A methionine lies amid the strands that form this binding site, with a phenylalanine, two isoleucines and several charged side chains around it. The target is the Tudor domain of Ribonuclease TUDOR 1 from Arabidopsis thaliana.

Target sequence: NPKRGDIVLAQFSLDNSWNRAMIVTAPRAAVQSPDEKFEVFYIDYGNQETVPYSAIRPIDPSVSAA

The starting design, an 84-residue minibinder: MIRYFEGFRLLDLSINYKGIDYEATAIYRKGRPTRLLVLADDEKTILLRWKNGKFVYSKGNPPVSDDHMEVVKRFAEIVERAEQ

Here is the predicted structure of the unmutated complex.
Amino acid sequence: NPKRGDIVLAQFSLDNSWNRAMIVTAPRAAVQSPDEKFEVFYIDYGNQETVPYSAIRPIDPSVSAA
Amino acid sequence: MIRYFEGFRLLDLSINYKGIDYEATAIYRKGRPTRLLVLADDEKTILLRWKNGKFVYSKGNPPVSDDHMEVVKRFAEIVERAEQ
Repeated sequence: NPKRGDIVLAQFSLDNSWNRAMIVTAPRAAVQSPDEKFEVFYIDYGNQETVPYSAIRPIDPSVSAA
Repeated sequence: MIRYFEGFRLLDLSINYKGIDYEATAIYRKGRPTRLLVLADDEKTILLRWKNGKFVYSKGNPPVSDDHMEVVKRFAEIVERAEQ
């Protein structure tokens, strides 16, 4: 389940492109439908958007832990 | 905690203020801070921009309590001091 602070790919509503984003608001409960809403911050652009779970994808596994 | 990505890295921070744990993330590009995101509560994230060695608060943020503003300042100071 995507959670606050995760880096994901999110689909920008205006042009349907997939962009790197941080999850800033997530449902507390486990996701039960593709329509559940997340708030994301697009790191490369600096704007926020509310997107459905279906518009979120995992990012490249090259992300490393500290 | 530092998280590394192509073209940016993240520094994850936490503080305890008046018994509540708060979290923030600083975004770094080219070795310098660019943004600070403070998770003020379950529904509000406060965004600050880096300008001239300090994080500046923008008008576009949601209204926040005095306590949350103090939390924001404390997170900003942690990153700002590390850059001096």

All structures and effects described here come from prediction rather than measurement, so real binding may differ. Each candidate mutates the incumbent, the best binder so far, and is compared with it. Residues belong to the binder unless marked as the target's.

## Candidate 1: positions 5, 25 and 37

Phe5 to Ile, Thr25 to Ile and Leu37 to Trp together leave predicted binding about unchanged. On strand 4, the larger Trp37 keeps leucine's contact with target Phe41 and also reaches target Met22 and Val24. Position 25 stays on target Met22, while position 5 trades target Ile7 for target Ile43. Leu10 loses target Met22, so gains and losses may cancel.

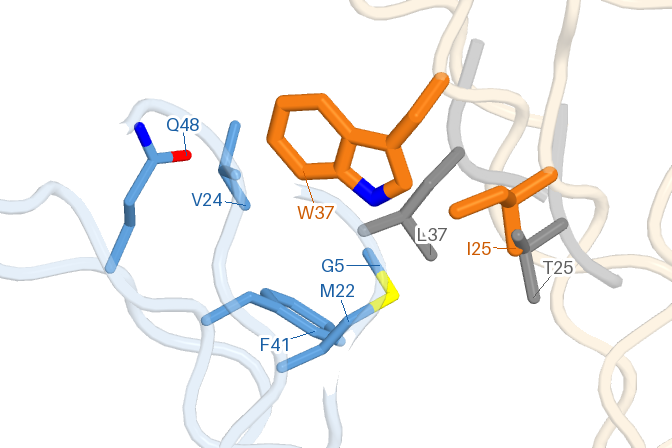
Leu37 to Trp and Thr25 to Ile are shown with old side chains gray, new ones orange, and target residues including Met22, Val24 and Phe41 blue. These views use one predicted model apiece and draw its polar contacts as dashes; the text counts only contacts that most of the models share.

## Candidate 2: position 43

Glu43 to Asn has essentially no predicted effect. This loop residue only grazes target Thr25 before and target Arg4 after, so its charge probably contributes little.

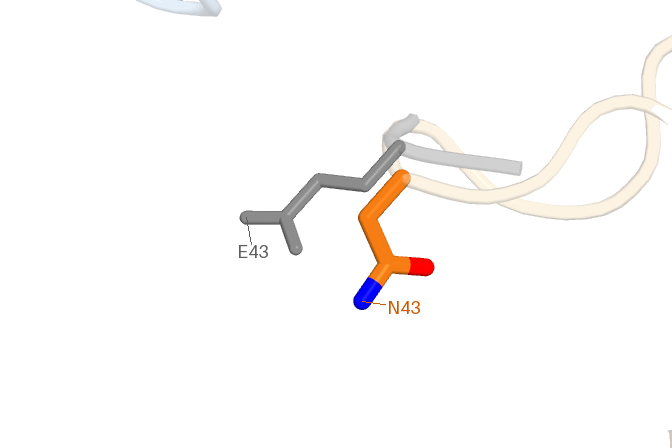
Glu43 to Asn is shown with the old binder overlaid on the new pose and no target residue close enough to draw.

## Candidate 3: positions 37, 43 and 76

Leu37 to Ala, Glu43 to Gly and Ala76 to Val are predicted to weaken binding. The binder cannot be placed reliably, so its new contacts are unknown. Shortening the leucine that covered target Phe41 is a plausible cause, but the loop and helix mutations may also matter.

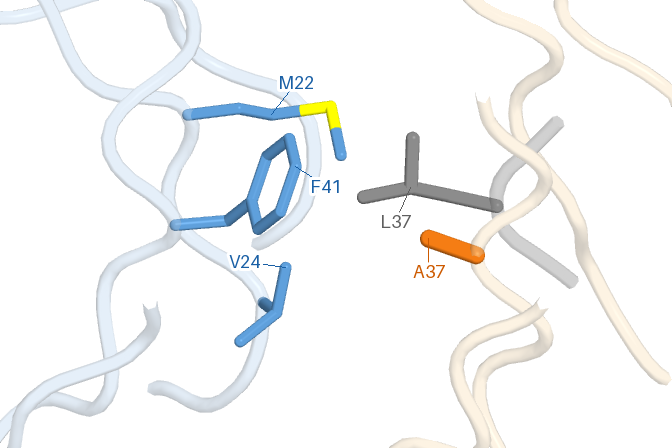
Leu37 to Ala appears beside target Met22, Val24 and Phe41.

## Candidate 4: position 77

With Glu77 to Asp, predicted binding is unchanged. The mutation preserves the charge of a helix position where neither side chain steadily touches the target.

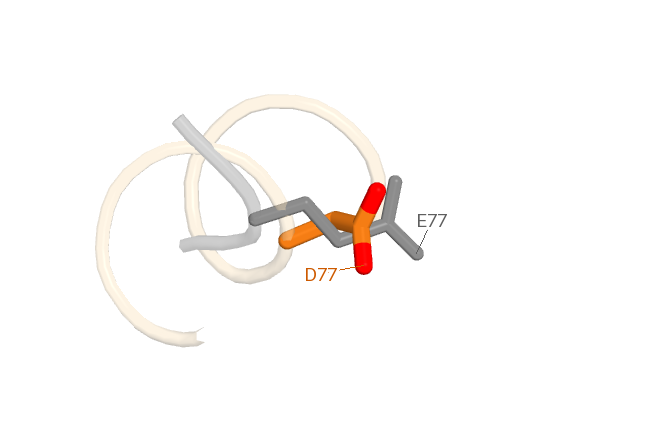
Glu77 to Asp is shown with no target residue in drawing range.

## Candidate 5: position 2

Ile2 to Thr, on strand 1, is expected to leave affinity much the same. Neither residue has a lasting target contact. Nearby, Phe5 and Glu6 gain backbone hydrogen bonds to target Ala66 and Ser64, while Leu37 loses target Phe41.

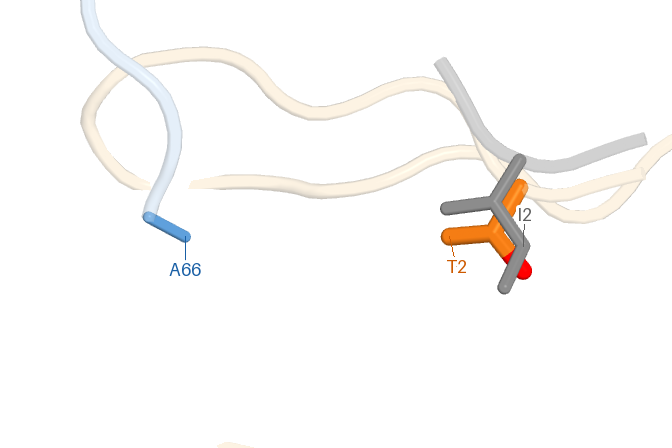
Ile2 to Thr is drawn with target Ala66.

## Candidate 6: position 42

The predicted effect of Asp42 to Ser is neutral. Salt bridges to target Arg4 and Arg28 give way to a backbone hydrogen bond with target Arg4. Ion pairs on loops often compete with water, which may be why these seem dispensable.

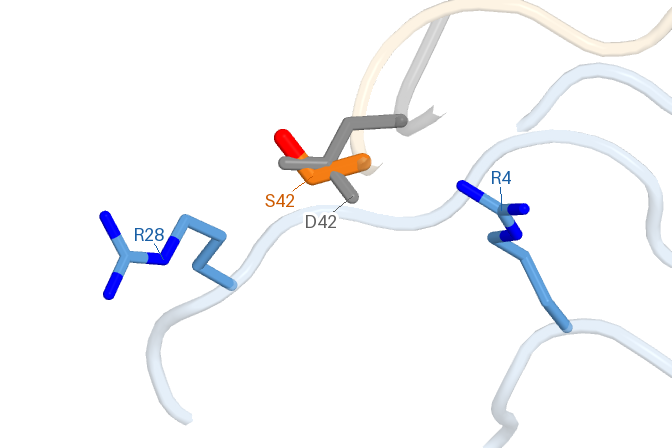
Asp42 to Ser appears with target Arg4 and Arg28.

## Candidate 7: position 5

Phe5 to Tyr slightly improves predicted binding and is carried forward. The strand 1 ring still rests on target Ile7 and now also meets target Pro61. Tyrosine's extra reach toward that loop may explain the small gain.

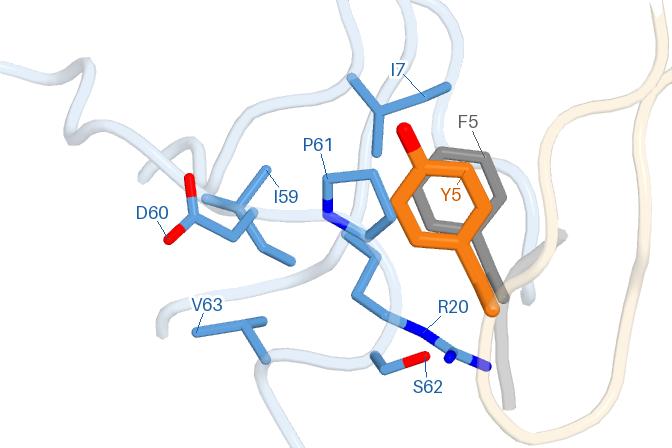
Phe5 to Tyr is shown with target Ile7, Arg20 and the loop around Pro61.

## Candidate 8: position 8

Phe8 to Val leaves predicted binding about level. On strand 2, phenylalanine lies against target Arg20 and Ile43, which valine only brushes. Tyr5 gains contacts with target Ile59 and Ser62, possibly compensating. The incumbent keeps Phe8.

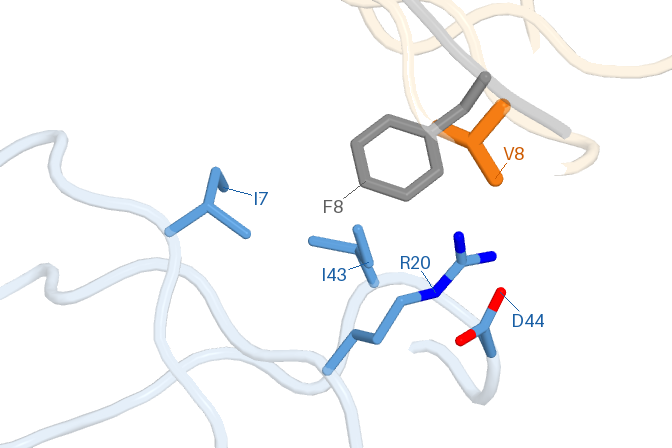
Phe8 to Val is drawn with target Ile7, Arg20, Ile43 and Asp44.

## Candidate 9: position 39

Leu39 to Phe is expected to enhance affinity greatly, and this candidate becomes the incumbent. Both side chains sit against target Arg4 from strand 4, and Thr45 loses a hydrogen bond to the target's Val24 backbone, so the contacts alone do not explain the gain. A flat ring may fit arginine's long chain and planar, positive tip better than branched leucine does.

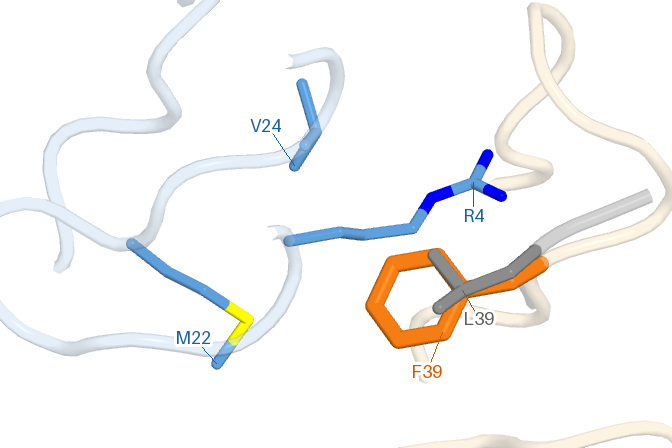
Leu39 to Phe appears beside target Arg4, Met22 and Val24.

## Candidate 10: positions 37, 40 and 58

Leu37 to Val, Ala40 to Leu and Ser58 to Met are predicted to strengthen binding, and all three are kept. Position 37 shifts from target Phe41 to target Met22, and Leu40 takes over Asp41's backbone hydrogen bond to target Arg4. Met58, in a loop, makes no steady contact.

Phe8, Ile27 and Phe39 also gain contacts with target Ile7, Met22 and Gly5, respectively. The sheet may seat more snugly, though no single mutation can be credited.

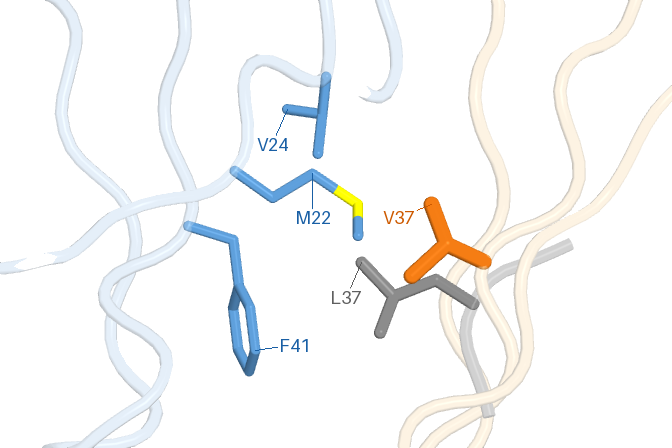
Leu37 to Val is shown with target Met22, Val24 and Phe41.

## Candidate 11: position 8

For Phe8 to Tyr, the predicted effect is negative. Tyrosine adds hydrogen bonds to target Asp44 and the backbone of target Ile43 and Asp44, but leaves target Ile7. Leu10 also loses target Met22, and Ile27 loses target Phe41 and Ile43. The polar gains apparently fail to repay the lost nonpolar packing.

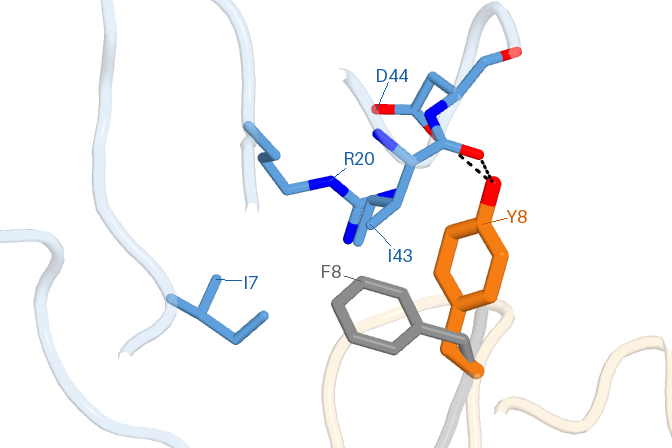
Phe8 to Tyr is drawn with target Ile7, Arg20, Ile43 and Asp44.

## Candidate 12: positions 8, 25 and 45

Phe8 to Arg, Thr25 to Phe and Thr45 to Glu sharply reduce predicted binding. No dependable arrangement of the complex emerges. Arg8 could repel target Arg20, Phe25 could crowd target Met22, and Glu45 puts charge where threonine met target Val24, but these possibilities cannot be separated.

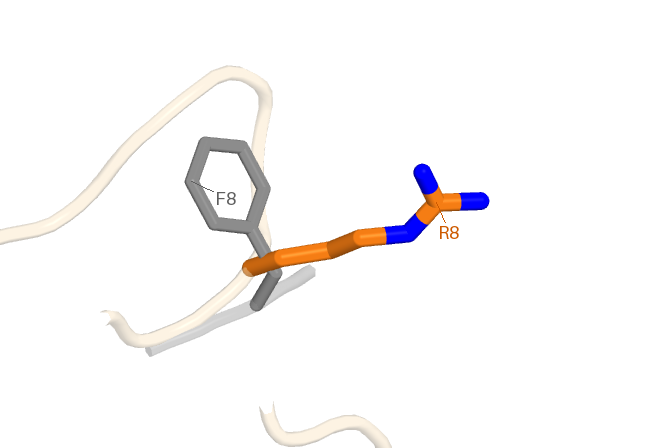
Phe8 to Arg is shown with the old binder overlaid on the new pose and no target residue near enough to draw.

## Candidate 13: position 6

Glu6 to Pro makes little difference to predicted binding. This loop position hydrogen-bonds to target Arg20 through its backbone, and proline preserves the bond, suggesting that the side chain is secondary.

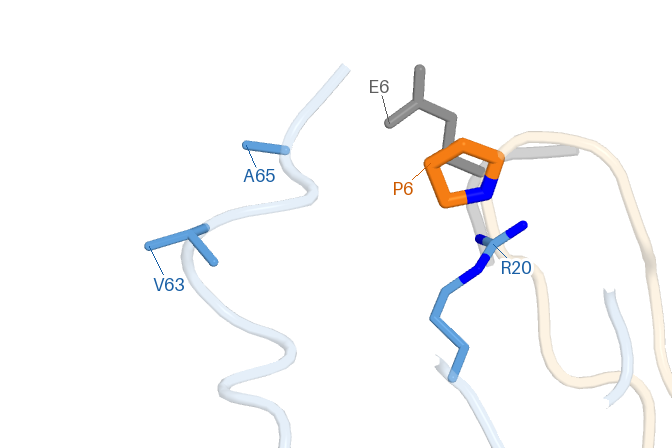
Glu6 to Pro appears with target Arg20, Val63 and Ala65.

## Candidate 14: position 37

Val37 to Ser is expected to reduce affinity. Valine presses on target Met22, whereas small, polar serine only skims target Met22 and Val24. Leu10 and Leu47 also lose target Met22 and Phe41, respectively, suggesting that the surrounding nonpolar cluster loosens.

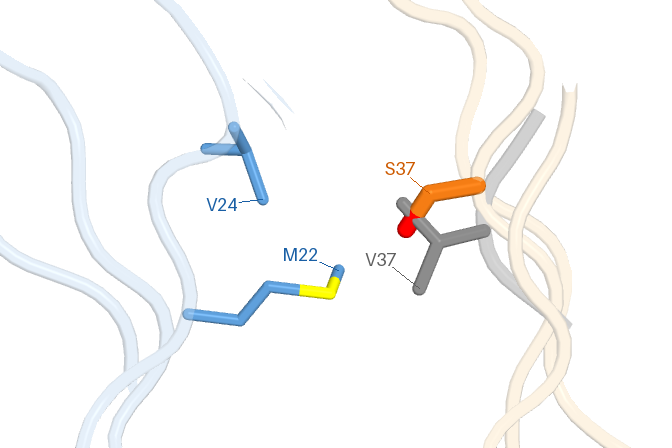
Val37 to Ser is shown beside target Met22 and Val24.

## Candidate 15: position 47

With Leu47 to Tyr, on strand 5, predicted binding is reduced. Both residues contact target Phe41 and Gln48, but Ile27 and Val37 now lose target Met22, and Phe8 loses target Ile7. The bulkier ring may prop the sheet away from the target.

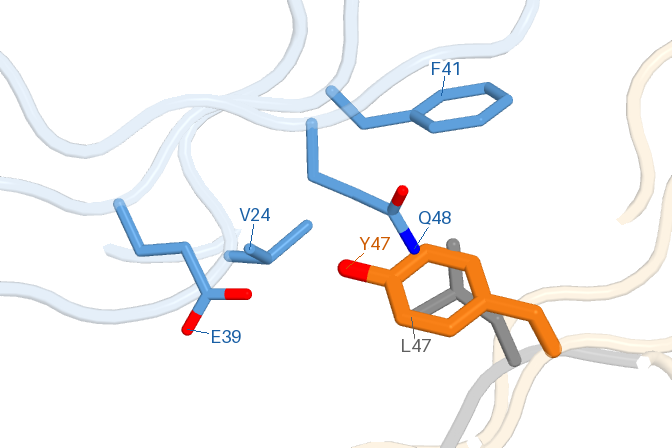
Leu47 to Tyr is drawn with target Val24, Glu39, Phe41 and Gln48.

## Candidate 16: position 10

Leu10 to Gln is predicted to weaken binding. From strand 2, leucine spans target Ile7 and Met22. Glutamine keeps the first contact, loses the second and hydrogen-bonds to the target's Gly5 backbone. That bond probably cannot offset placing a polar amide on a greasy surface.

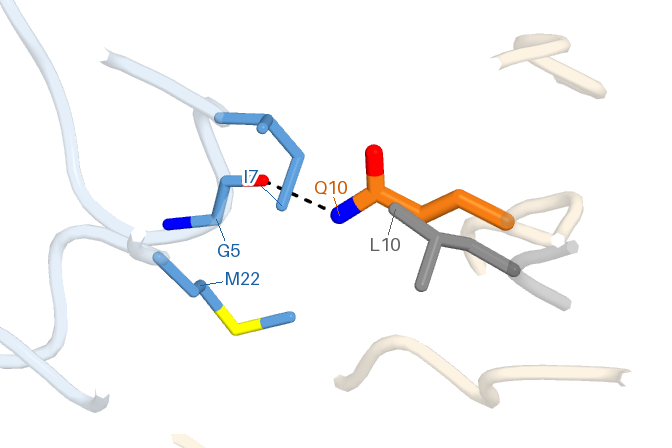
Leu10 to Gln appears with target Gly5, Ile7 and Met22.

## Candidate 17: position 39

Phe39 to Tyr leaves predicted binding essentially unchanged, so Phe39 stays. Either ring lies against target Arg4 and Gly5, consistent with the aromatic face being what matters here.

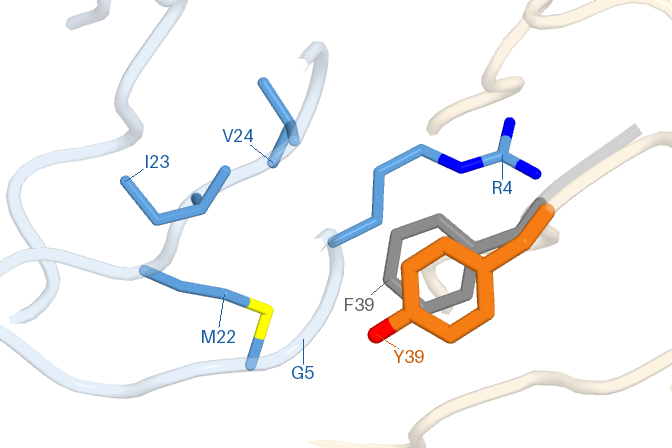
Phe39 to Tyr is shown with target Arg4, Gly5, Met22, Ile23 and Val24.

## Candidate 18: position 8

The predicted effect of Phe8 to Ala is strongly negative. Alanine loses target Ile7 and scarcely reaches target Arg20 and Ile43, while Ile27 also loses target Ile43. Valine was tolerated in an earlier incumbent, so this position may need some nonpolar bulk more than a ring as such.

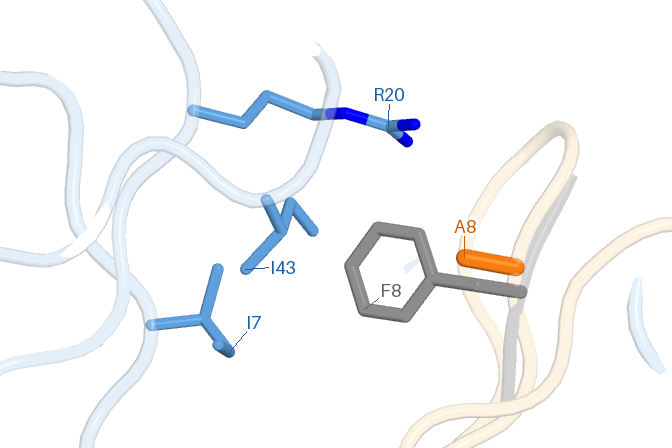
Phe8 to Ala is drawn beside target Ile7, Arg20 and Ile43.

## Candidate 19: positions 3, 5 and 29

Arg3 to Gln, Tyr5 to Trp and Arg29 to Tyr are expected to reduce affinity greatly. In the incumbent, Arg3 hydrogen-bonds to the target's Gly5 backbone, Tyr5 rests on target Ile7, and Arg29 forms a salt bridge with target Asp44, despite lying near the like charge of target Arg20. The candidate's placement is too uncertain to show which interactions survive or which mutation is responsible.

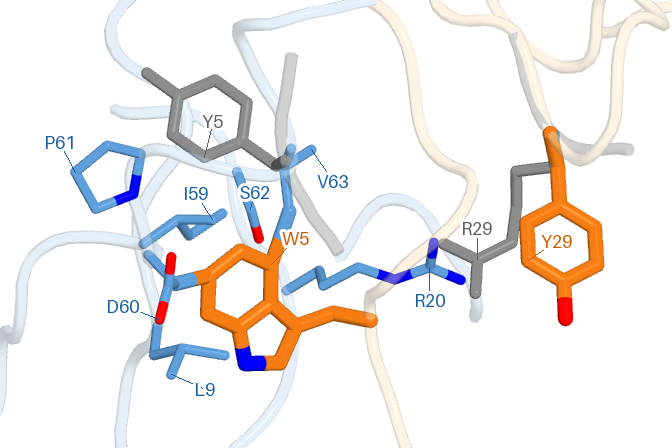
Tyr5 to Trp and Arg29 to Tyr are shown with the old binder overlaid on the new pose, near target Leu9, Arg20 and Ile59 through Val63.

## The final design

The best design overall is candidate 10: MIRYYEGFRLLDLSINYKGIDYEATAIYRKGRPTRLVVFLDDEKTILLRWKNGKFVYMKGNPPVSDDHMEVVKRFAEIVERAEQ

It carries Phe5 to Tyr, Leu37 to Val, Leu39 to Phe, Ala40 to Leu and Ser58 to Met. Predicted binding is greatly improved over the start, and the interface is modelled with confidence.

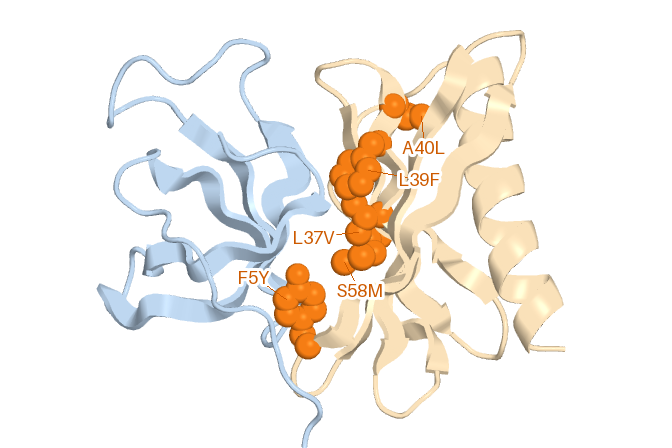
The final complex is shown with the target pale blue, the binder pale orange and side chains that differ from the start as orange spheres.

The predictions favor a sheet that lays nonpolar side chains across target Ile7, Met22, Phe41 and Ile43. The binder's Leu10, Ile27, Val37 and Leu47 supply that surface, together with a nonpolar residue larger than alanine at position 8. Position 39 does best with an aromatic ring, Phe or Tyr, against target Arg4, and position 5 slightly prefers Tyr to Phe. Arg3, Arg29 and Thr45 add polar contacts that seem prudent to keep, although none is tested alone.

Positions 2, 6, 42, 43 and 77 tolerate the single mutations tried. The predictions disfavor polar replacements at 8, 10 and 37, a bulky tyrosine at 47, and new hydrogen bonds that come at the cost of packing around target Met22.